# Mutating an antibody Fv against a GFA family protein

The target was a GFA family protein from Pseudomonadota.

Target sequence: MTLEGGCQCGAVRYRISGRPFHLTLCHCEICRRVSGAPAVAWFSVAVAAFSILQGSPQRYRSSETATRSFCANCGTQLTFKADDLDEIDVTTCSLDSPDPMPPEDQTFVRSRLGWFQGLDRLPEHDGARTTALVTTASAALSLRDGADSAPSSI

Starting Fv: VH: QVQLVQSGAEVKKPGSSVKVSCKASGYTYDRQDISWVRQAPGQGLEYLGYILFNYDYTNYNDKFKGRVTITADKSTSTAYMELSSLRSEDTAVYYCARNVILLSGKIVFVWGQGTMVTVSS VL: DVVMTQSPLSLPVTLGQPASISCRSSQSLLDSDGYTQLYWFQQRPGQSPRRLIYKASTRDSGVPDRFSGSGSGTDFTLKISRVEAEDVGVYYCMQKVQENRTFGQGTKLEIK

Here is the predicted structure of the unmutated complex.
């Protein structure tokens, strides 16, 4: 099984040649701060199953025991590795095709932002926020209510 | 405190198999490898293989030509190493070892007490 | 396989004096992440091994600062600045640049 991914700008590319495991959504404070996101999705593979195909990610020592890597050009967070483990964590959303890799659990939920649990109840926009482009059913209803001129009645 | 407790000493005949267990107790999380290493009397350390605990990923030292099988049981926090087709030169102390994450967040490397396996005709 | 060669294999040392153990690998231990995958272990008589150093120079938790590791590429050194009686034992280097880990032959440190 082979997966590929990389950073947004294309400077760093990697390959996964082994079975992913520990598909998780991490809520820890370090993940939130280094990414600027409320949580980060990760998967793990054996270190031997992870290879850099192109480029050289930059490293950040995020704790006494762990190092994160990222693209120095575009900032995409790529990996997390604890010093002592034979596994490496890879950001799910840096895969070329992340959608088949959903989290199977959530970790560090004691640091989860309180508002994270209510996100599905927020208003949704299909694209960018606009105040002028609600041209769906509401606009159609307005036209029916106010625009009924006599069609072929004369 | 995390400890690794291994099964007791065994005496085996050539051609048979041995299965050594390694049970973790105390705090741990399941993102850890468990390595197996042996030491023949008066000799140095020799790597056998590892398993990423709770996953199917294993790696073995090719010297043993498929005689080593490493497995894990999540429900009991126990790893196993089985060595088949035993020979007299397999007489050794067998160790398991793993990383342990302390409550402080620090990682330490812990070894089991060792299991003496004696292969004699 | 990466061959790890230690010297000396036997190291008698006077108490309180420094000790130095060399480890040489048959190929570079620098991994693709830029870290040197070299480890040092201590095994006291009758005990299980204990990790002292990882990444060539980083002391493990609880290891006294009289132990230090250095080196890069293929040549590495473990130093003990002042040998104490409790330091008696066998010291092993190990590489983890490949999945198939290999150890040096061991260096037996004794108090003379």
């Amino acid at each position: 099984m082979t997966l590929e991914g990389g950073c947004q700008c294309g400077a760093v590319r990697y390959r996964i040649s082994g079975r992913p495991f520990h598909l998780t959504l991490c809520h820890c404070e370090i993940c939130r701060r280094v990414s600027g996101a409320p949580a980060v999705a990760w998967f793990s593979v054996a270190v031997a199953a992870f290879s850099i195909l192109q480029g050289s990610p930059q490293r950040y020592r995020s704790s006494e025991t762990a190092t994160r890597s990222f693209c120095a050009n575009c900032g995409t967070q790529l990996t997390f590795k604890a010093d002592d483990l034979d596994e490496i964590d890879v950001t799910t959303c840096s895969l070329d095709s992340p959608d088949p890799m959903p989290p199977e659990d959530q970790t560090f939920v004691r640091s989860r932002l309180g508002w994270f649990q209510g996100l599905d109840r927020l208003p949704e926009h299909d694209g960018a926020r606009t105040t002028a482009l609600v041209t769906t059913a509401s606009a159609a209803l307005s036209l029916r209510d106010g625009a009924d001129s006599a069609p072929s009645s004369i | 405190q995390v400890q690794l407790v291994q099964s007791g000493a065994e005496v085996k005949k050539p051609g048979s198999s041995v299965k050594v267990s390694c049970k973790a107790s105390g705090y741990t999380y399941d993102r850890q490898d468990i390595s197996w290493v042996r030491q023949a009397p008066g000799q140095g350390l020799e790597y056998l293989g590892y398993i990423l605990f709770n996953y199917d990923y294993t790696n073995y030292n090719d010297k043993f030509k498929g005689r080593v099988t490493i497995t894990a049981d999540k429900s009991t926090s126990t790893a196993y190493m089985e060595l088949s087709s035993l020979r007299s030169e397999d007489t050794a102390v067998y160790y398991c070892a793993r990383n342990v994450i302390l409550l402080s967040g620090k990682i330490v490397f812990v070894w089991g007490q060792g299991t003496m396996v004696t292969v004699s005709s | 396989d990466v061959v790890m060669t230690q010297s000396p294999l036997s190291l008698p040392v006077t108490l309180g004096q420094p000790a130095s153990i060399s480890c040489r690998s048959s190929q570079s231990l620098l991994d693709s992440d830029g870290y040197t995958q070299l480890y040092w272990f201590q095994q006291r008589p009758g005990q299980s091994p204990r990790r002292l150093i990882y990444k060539a120079s980083t002391r493990d938790s609880g290891v006294p600062d009289r132990f230090s590791g250095s080196g890069s590429g293929t040549d590495f050194t473990l130093k003990i600045s002042r040998v104490e009686a409790e330091d008696v034992g066998v010291y092993y280097c190990m590489q983890k640049v490949q999945e198939n880990r290999t150890f040096g032959q061991g260096t037996k440190l004794e108090i003379k």

The site centred on an acidic stretch of the target, Asp83 to Asp89, which also held the hydrophobic Leu85 and Ile88. Around it lay nonpolar residues such as Phe21 and Phe50 and the basic Arg59, Arg61 and Lys81.

All structures and binding outcomes here were computed, and none was measured. Antibody residues are marked HC (heavy chain) or LC (light chain), and unmarked residues belong to the target. Numbering runs sequentially along each chain. The starting Fv, which could not be reliably placed on the target, was the first running best.

## 1. HC Asp56 to Tyr and LC Glu99 to Phe

Incorporating HC Asp56 to Tyr and LC Glu99 to Phe was predicted to reduce affinity, so both were dropped. They replaced acids in CDR-H2 and CDR-L3 with aromatic rings. Neither Fv had a dependable pose, so contacts could not explain the loss.

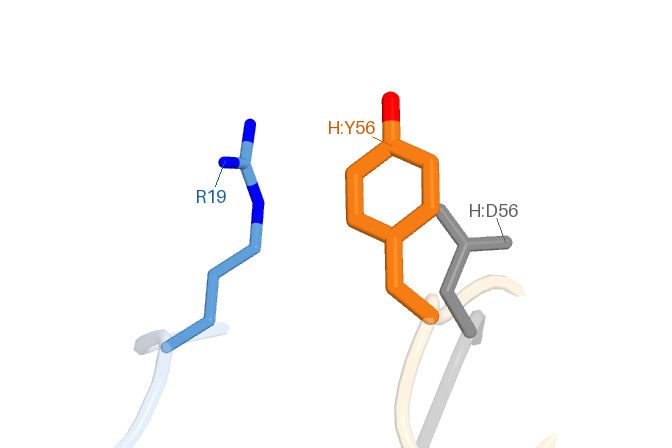
HC Asp56 to Tyr is shown with Arg19, with the old side chain gray, the new one orange and the target blue. Throughout, dashed lines are the polar contacts of just the one model drawn; a bond that most other predictions lack is treated as absent in the text.

## 2. HC Leu52 to Val and LC Tyr54 to Glu

Following HC Leu52 to Val and LC Tyr54 to Glu, the Fv was expected to bind less tightly, and the start remained the running best. One mutation shortened a CDR-H2 side chain, and the other put an acid in the framework. The placement stayed uncertain, leaving the cause unknown.

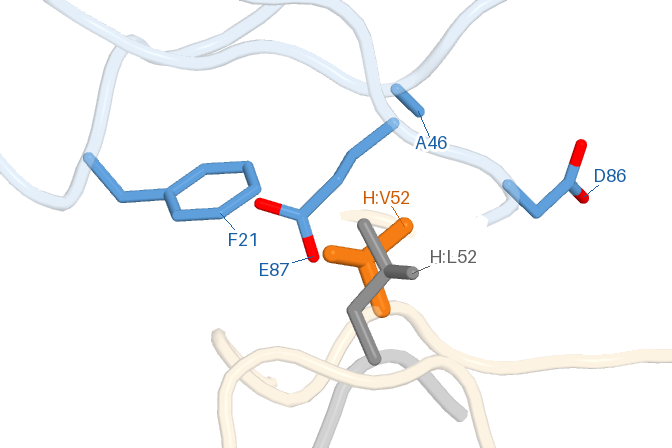
HC Leu52 to Val is shown with Phe21, Ala46, Asp86 and Glu87.

## 3. HC Asp33 to Thr

Once HC Asp33 to Thr was made, the modelled Fv bound far more tightly and became the running best. It now took a well-defined pose, in which HC Thr33 of CDR-H1 hydrogen-bonded to Asp86 and packed against it. The old aspartate had probably been repelled by this acidic loop, whereas threonine offered a neutral hydrogen-bond donor.

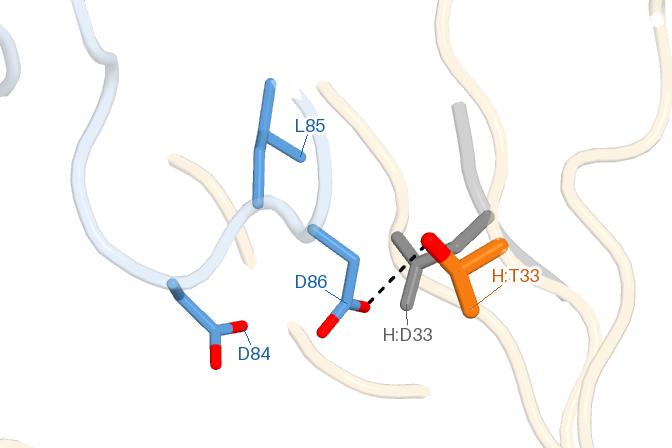
HC Asp33 to Thr is shown with Asp84, Leu85 and Asp86.

## 4. HC Lys106 to Gln and LC Tyr54 to Leu

For HC Lys106 to Gln with LC Tyr54 to Leu, the computed verdict was neutral, and neither was kept. HC Lys106 had only grazed Glu64 and Thr65, and glutamine made no lasting contact. LC Tyr54 had brushed Asp83 and Asp84, while leucine brushed Asp83 alone. Such marginal contacts apparently left little to lose.

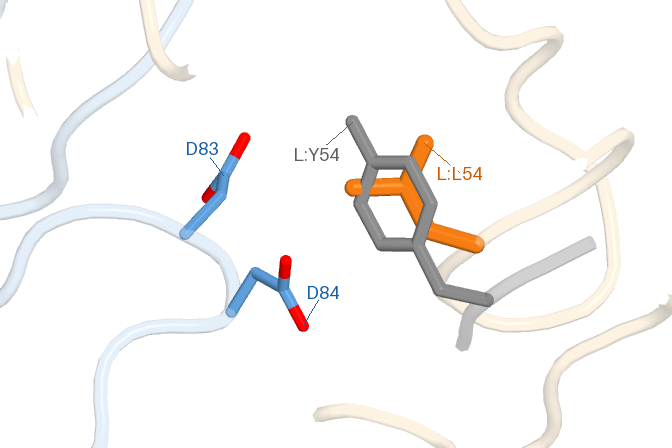
LC Tyr54 to Leu is shown with Asp83 and Asp84.

## 5. HC Thr33 to Ala

The prediction for HC Thr33 to Ala read as a large loss in affinity, so threonine stayed. Alanine lacked the hydroxyl that had bonded to Asp86, and the pose became uncertain again. Simply having no negative charge here was evidently not enough.

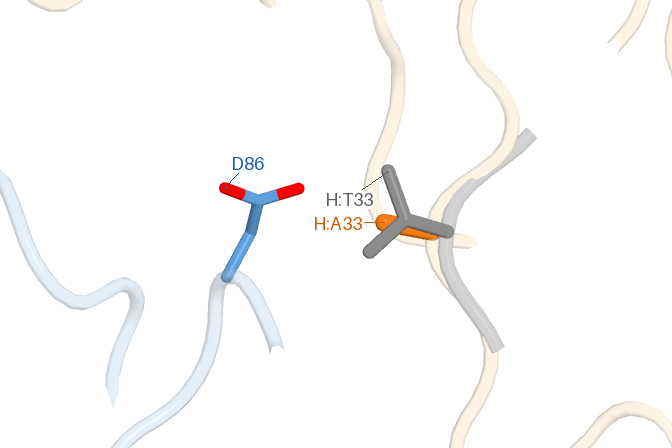
HC Thr33 to Ala is shown with Asp86.

## 6. HC Arg31 to Met and HC Asp56 to Val

Incorporating HC Arg31 to Met and HC Asp56 to Val lowered predicted affinity, and the mutant was set aside. HC Arg31 had formed salt bridges with Glu87 and Asp89 and lain against Leu85 and Glu87, while HC Asp56 had only skimmed Arg19. Neither replacement held a contact. HC Tyr55 also lost its packing against Arg19, and HC Gly105 its backbone hydrogen bond to Thr65. The missing salt bridges were the likeliest cause, though the mutations were not tested separately.

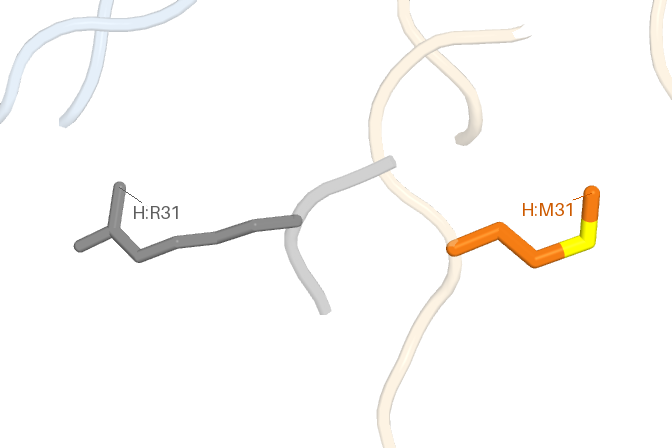
HC Arg31 to Met is shown with the old binder laid onto the new pose and no target residue near enough to draw.

## 7. HC Thr33 to Gly

Following HC Thr33 to Gly, the Fv was predicted to bind far less tightly, and the running best stood. Glycine had no side chain to bond with or rest against Asp86, and no reliable pose emerged. Added flexibility may have hurt, but alanine had fared badly without it.

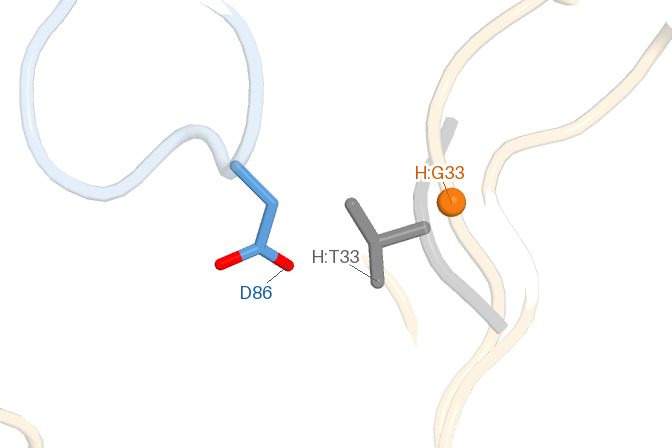
HC Thr33 to Gly is shown with Asp86.

## 8. HC Thr33 to Lys

Once HC Thr33 to Lys was introduced, modelled binding was far looser, and threonine was again retained. A positive charge might seem suited to Asp86, yet the Fv lost its defined placement. Taken with aspartate, alanine and glycine, this suggested that the position needed a compact, neutral hydrogen-bond donor.

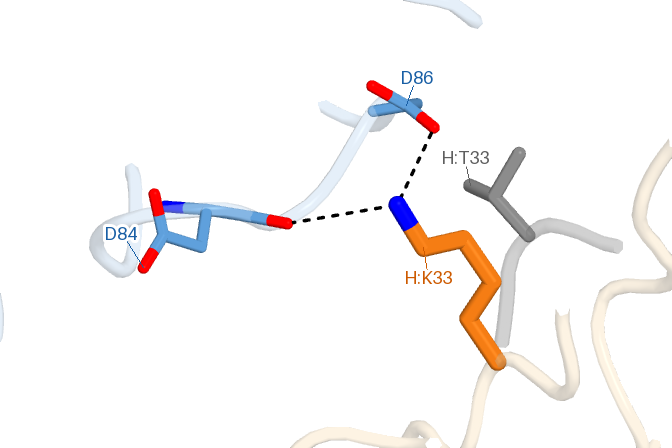
HC Thr33 to Lys is shown with Asp84 and Asp86.

## 9. LC Asp33 to Leu

For LC Asp33 to Leu, the computed verdict was a gain, making this mutant the running best. The CDR-L1 aspartate had bonded to Arg59 through its backbone, whereas leucine nestled against Phe50 and Ile88. Covering that hydrophobic patch probably drove the gain. The backbone of LC Gly34 took over the bond to Arg59, HC Asn99 gained packing against Asp84, and LC Lys55 lost its packing against Asp83.

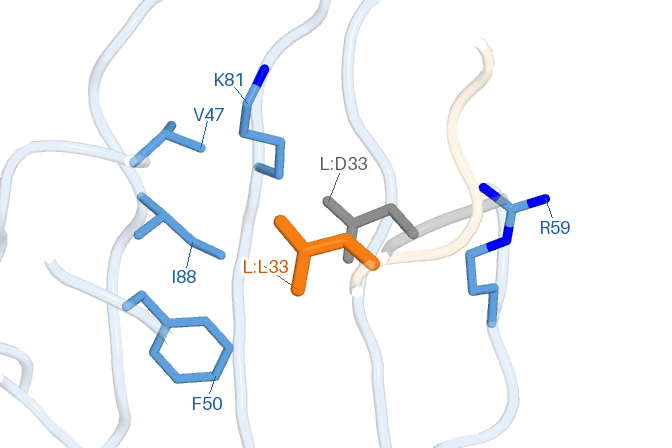
LC Asp33 to Leu is shown with Val47, Phe50, Arg59, Lys81 and Ile88.

## 10. LC Tyr54 to Asn

The prediction for LC Tyr54 to Asn pointed to a loss in affinity, so tyrosine stayed. Its ring had by now settled against Asp83, while the smaller asparagine scarcely reached Asp84. The bond from LC Gly34 to Arg59 also disappeared. These losses seemingly outweighed any relief from separating the like charges of LC Lys55 and the target's Arg61.

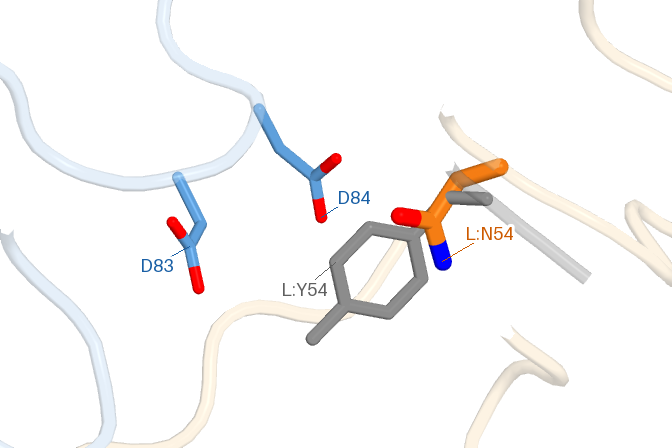
LC Tyr54 to Asn is shown with Asp83 and Asp84.

## 11. HC Val100 to Gly and HC Ile107 to Leu

Incorporating HC Val100 to Gly and HC Ile107 to Leu boosted predicted affinity, and both were carried forward. HC Val100 had made no stable contact, and glycine only grazed Leu85. HC Leu107 kept isoleucine's packing against Thr65 and Asp83 and added Leu85. Nearby, HC Asn99 traded its packing against Asp84 for hydrogen bonds to that residue's backbone and to Asp86, while LC Lys55 rested against Asp83 again. CDR-H3 appeared to fit the acidic loop better, though neither mutation could be credited alone.

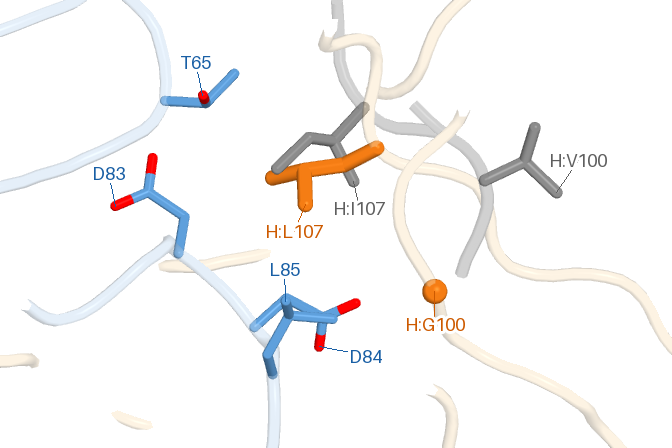
HC Ile107 to Leu and HC Val100 to Gly are shown with Thr65, Asp83, Asp84 and Leu85.

## 12. HC Tyr50 to Leu

Following HC Tyr50 to Leu, the Fv was expected to bind about as tightly as the running best, which stayed unchanged. Tyrosine had made only glancing contact with Ala48, and leucine made none that lasted. HC Leu52 also lost its packing against Glu87, apparently at little cost.

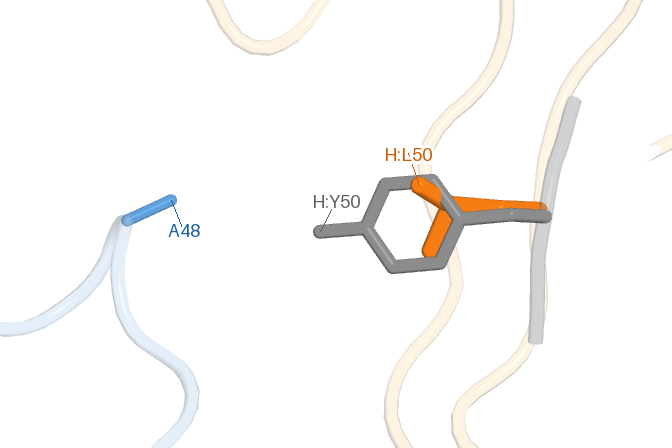
HC Tyr50 to Leu is shown with Ala48.

## 13. HC Gly100 to Thr and LC Tyr35 to Asp

Once HC Gly100 to Thr and LC Tyr35 to Asp were made, the modelled Fv bound more tightly and became the running best. Threonine, like glycine, merely brushed Leu85. LC Tyr35 had packed against Lys81 and bonded to its backbone. Aspartate instead formed a salt bridge with Arg59, while LC Leu33 picked up packing against Lys81. The salt bridge plausibly outweighed the new acid's closeness to Asp83, but a contribution from HC Thr100 could not be excluded.

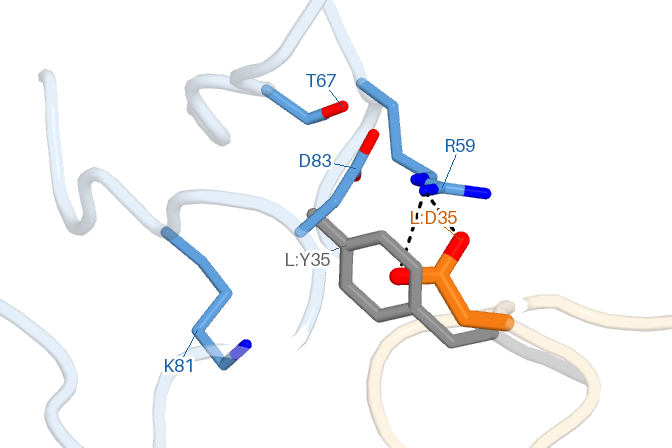
LC Tyr35 to Asp is shown with Arg59, Thr67, Lys81 and Asp83.

## 14. HC Asp30 to Asn

For HC Asp30 to Asn, the computed verdict was neutral, and aspartate stayed. A backbone hydrogen bond to His22 gave way to a faint contact with Glu87. Neither that bond nor the negative charge seemed decisive.

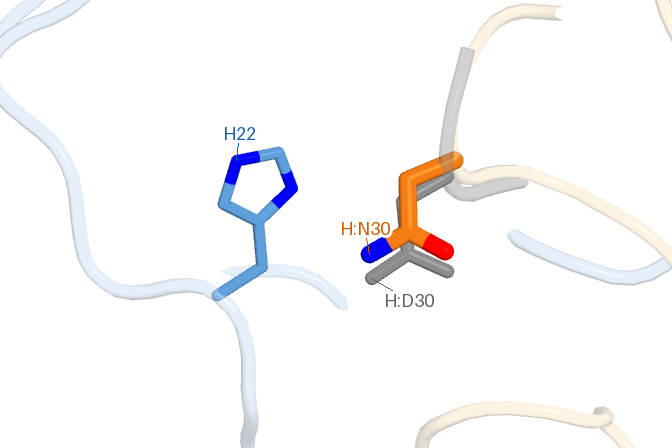
HC Asp30 to Asn is shown with His22.

## 15. HC Leu107 to Ile and LC Tyr54 to Val

The prediction for HC Leu107 to Ile with LC Tyr54 to Val read as a loss in affinity, and both were dropped. Isoleucine kept the contacts with Thr65, Asp83 and Leu85 and even added Ala82. Valine gave up tyrosine's packing against Asp83 and only skimmed Asp84. HC Asn99 lost its bond to Asp86 and LC Leu33 its packing against Lys81, although LC Asp35 no longer sat close to Asp83. Either mutation could have been responsible.

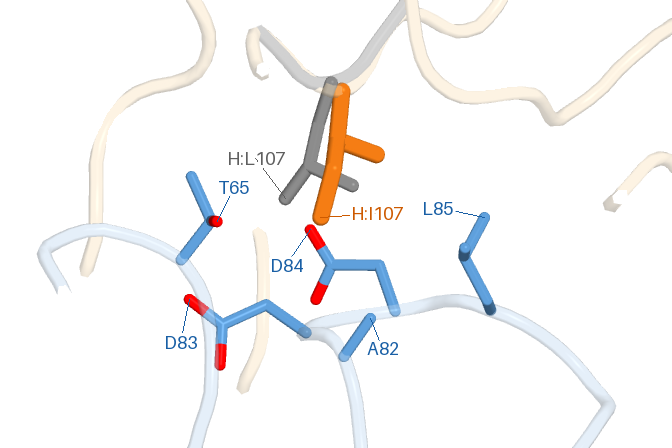
HC Leu107 to Ile is shown with Thr65, Ala82, Asp83, Asp84 and Leu85.

## What the predictions favored

Mutant 13 was the overall best, with predicted binding far better than the start's. It carried HC Asp33 to Thr, HC Val100 to Thr, HC Ile107 to Leu, LC Asp33 to Leu and LC Tyr35 to Asp.

Final Fv: VH: QVQLVQSGAEVKKPGSSVKVSCKASGYTYDRQTISWVRQAPGQGLEYLGYILFNYDYTNYNDKFKGRVTITADKSTSTAYMELSSLRSEDTAVYYCARNTILLSGKLVFVWGQGTMVTVSS VL: DVVMTQSPLSLPVTLGQPASISCRSSQSLLDSLGDTQLYWFQQRPGQSPRRLIYKASTRDSGVPDRFSGSGSGTDFTLKISRVEAEDVGVYYCMQKVQENRTFGQGTKLEIK

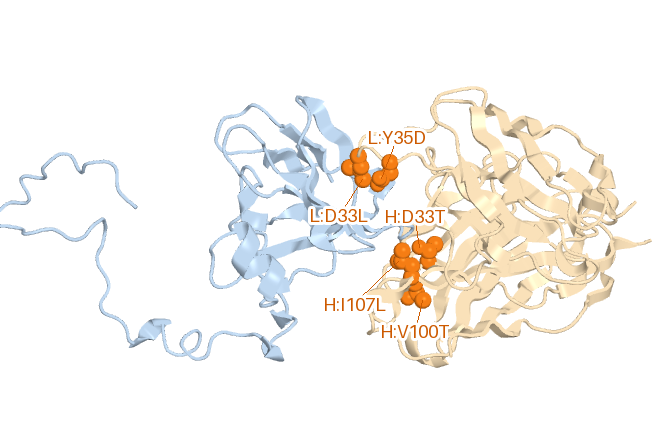
The final complex is shown with the target pale blue, the binder pale orange and the side chains that differ from the start as orange spheres.

The predictions favored surrounding the acidic stretch with hydrogen-bond donors and well-placed positive charges. HC Thr33 and HC Asn99 bonded to Asp86, and LC Tyr39 to Asp84. HC Arg31 paired with Glu87 and Asp89, while LC Arg51, LC Lys55, LC Lys96 and LC Arg101 between them formed salt bridges with Asp83, Asp84 and Asp86.

Around this core, they favored nonpolar and aromatic side chains: LC Leu33 against Phe50 and Ile88, HC Ile101 and HC Leu107 against Leu85, HC Leu52 and HC Tyr55 against Phe21, and LC Tyr54 against Asp83. An acid appeared to suit LC position 35, where it could reach Arg59.

The clearest thing to avoid was a charged or very small residue at HC position 33. Predicted binding also fell with asparagine at LC position 54, and in double mutants that put valine or glutamate there or removed HC Arg31.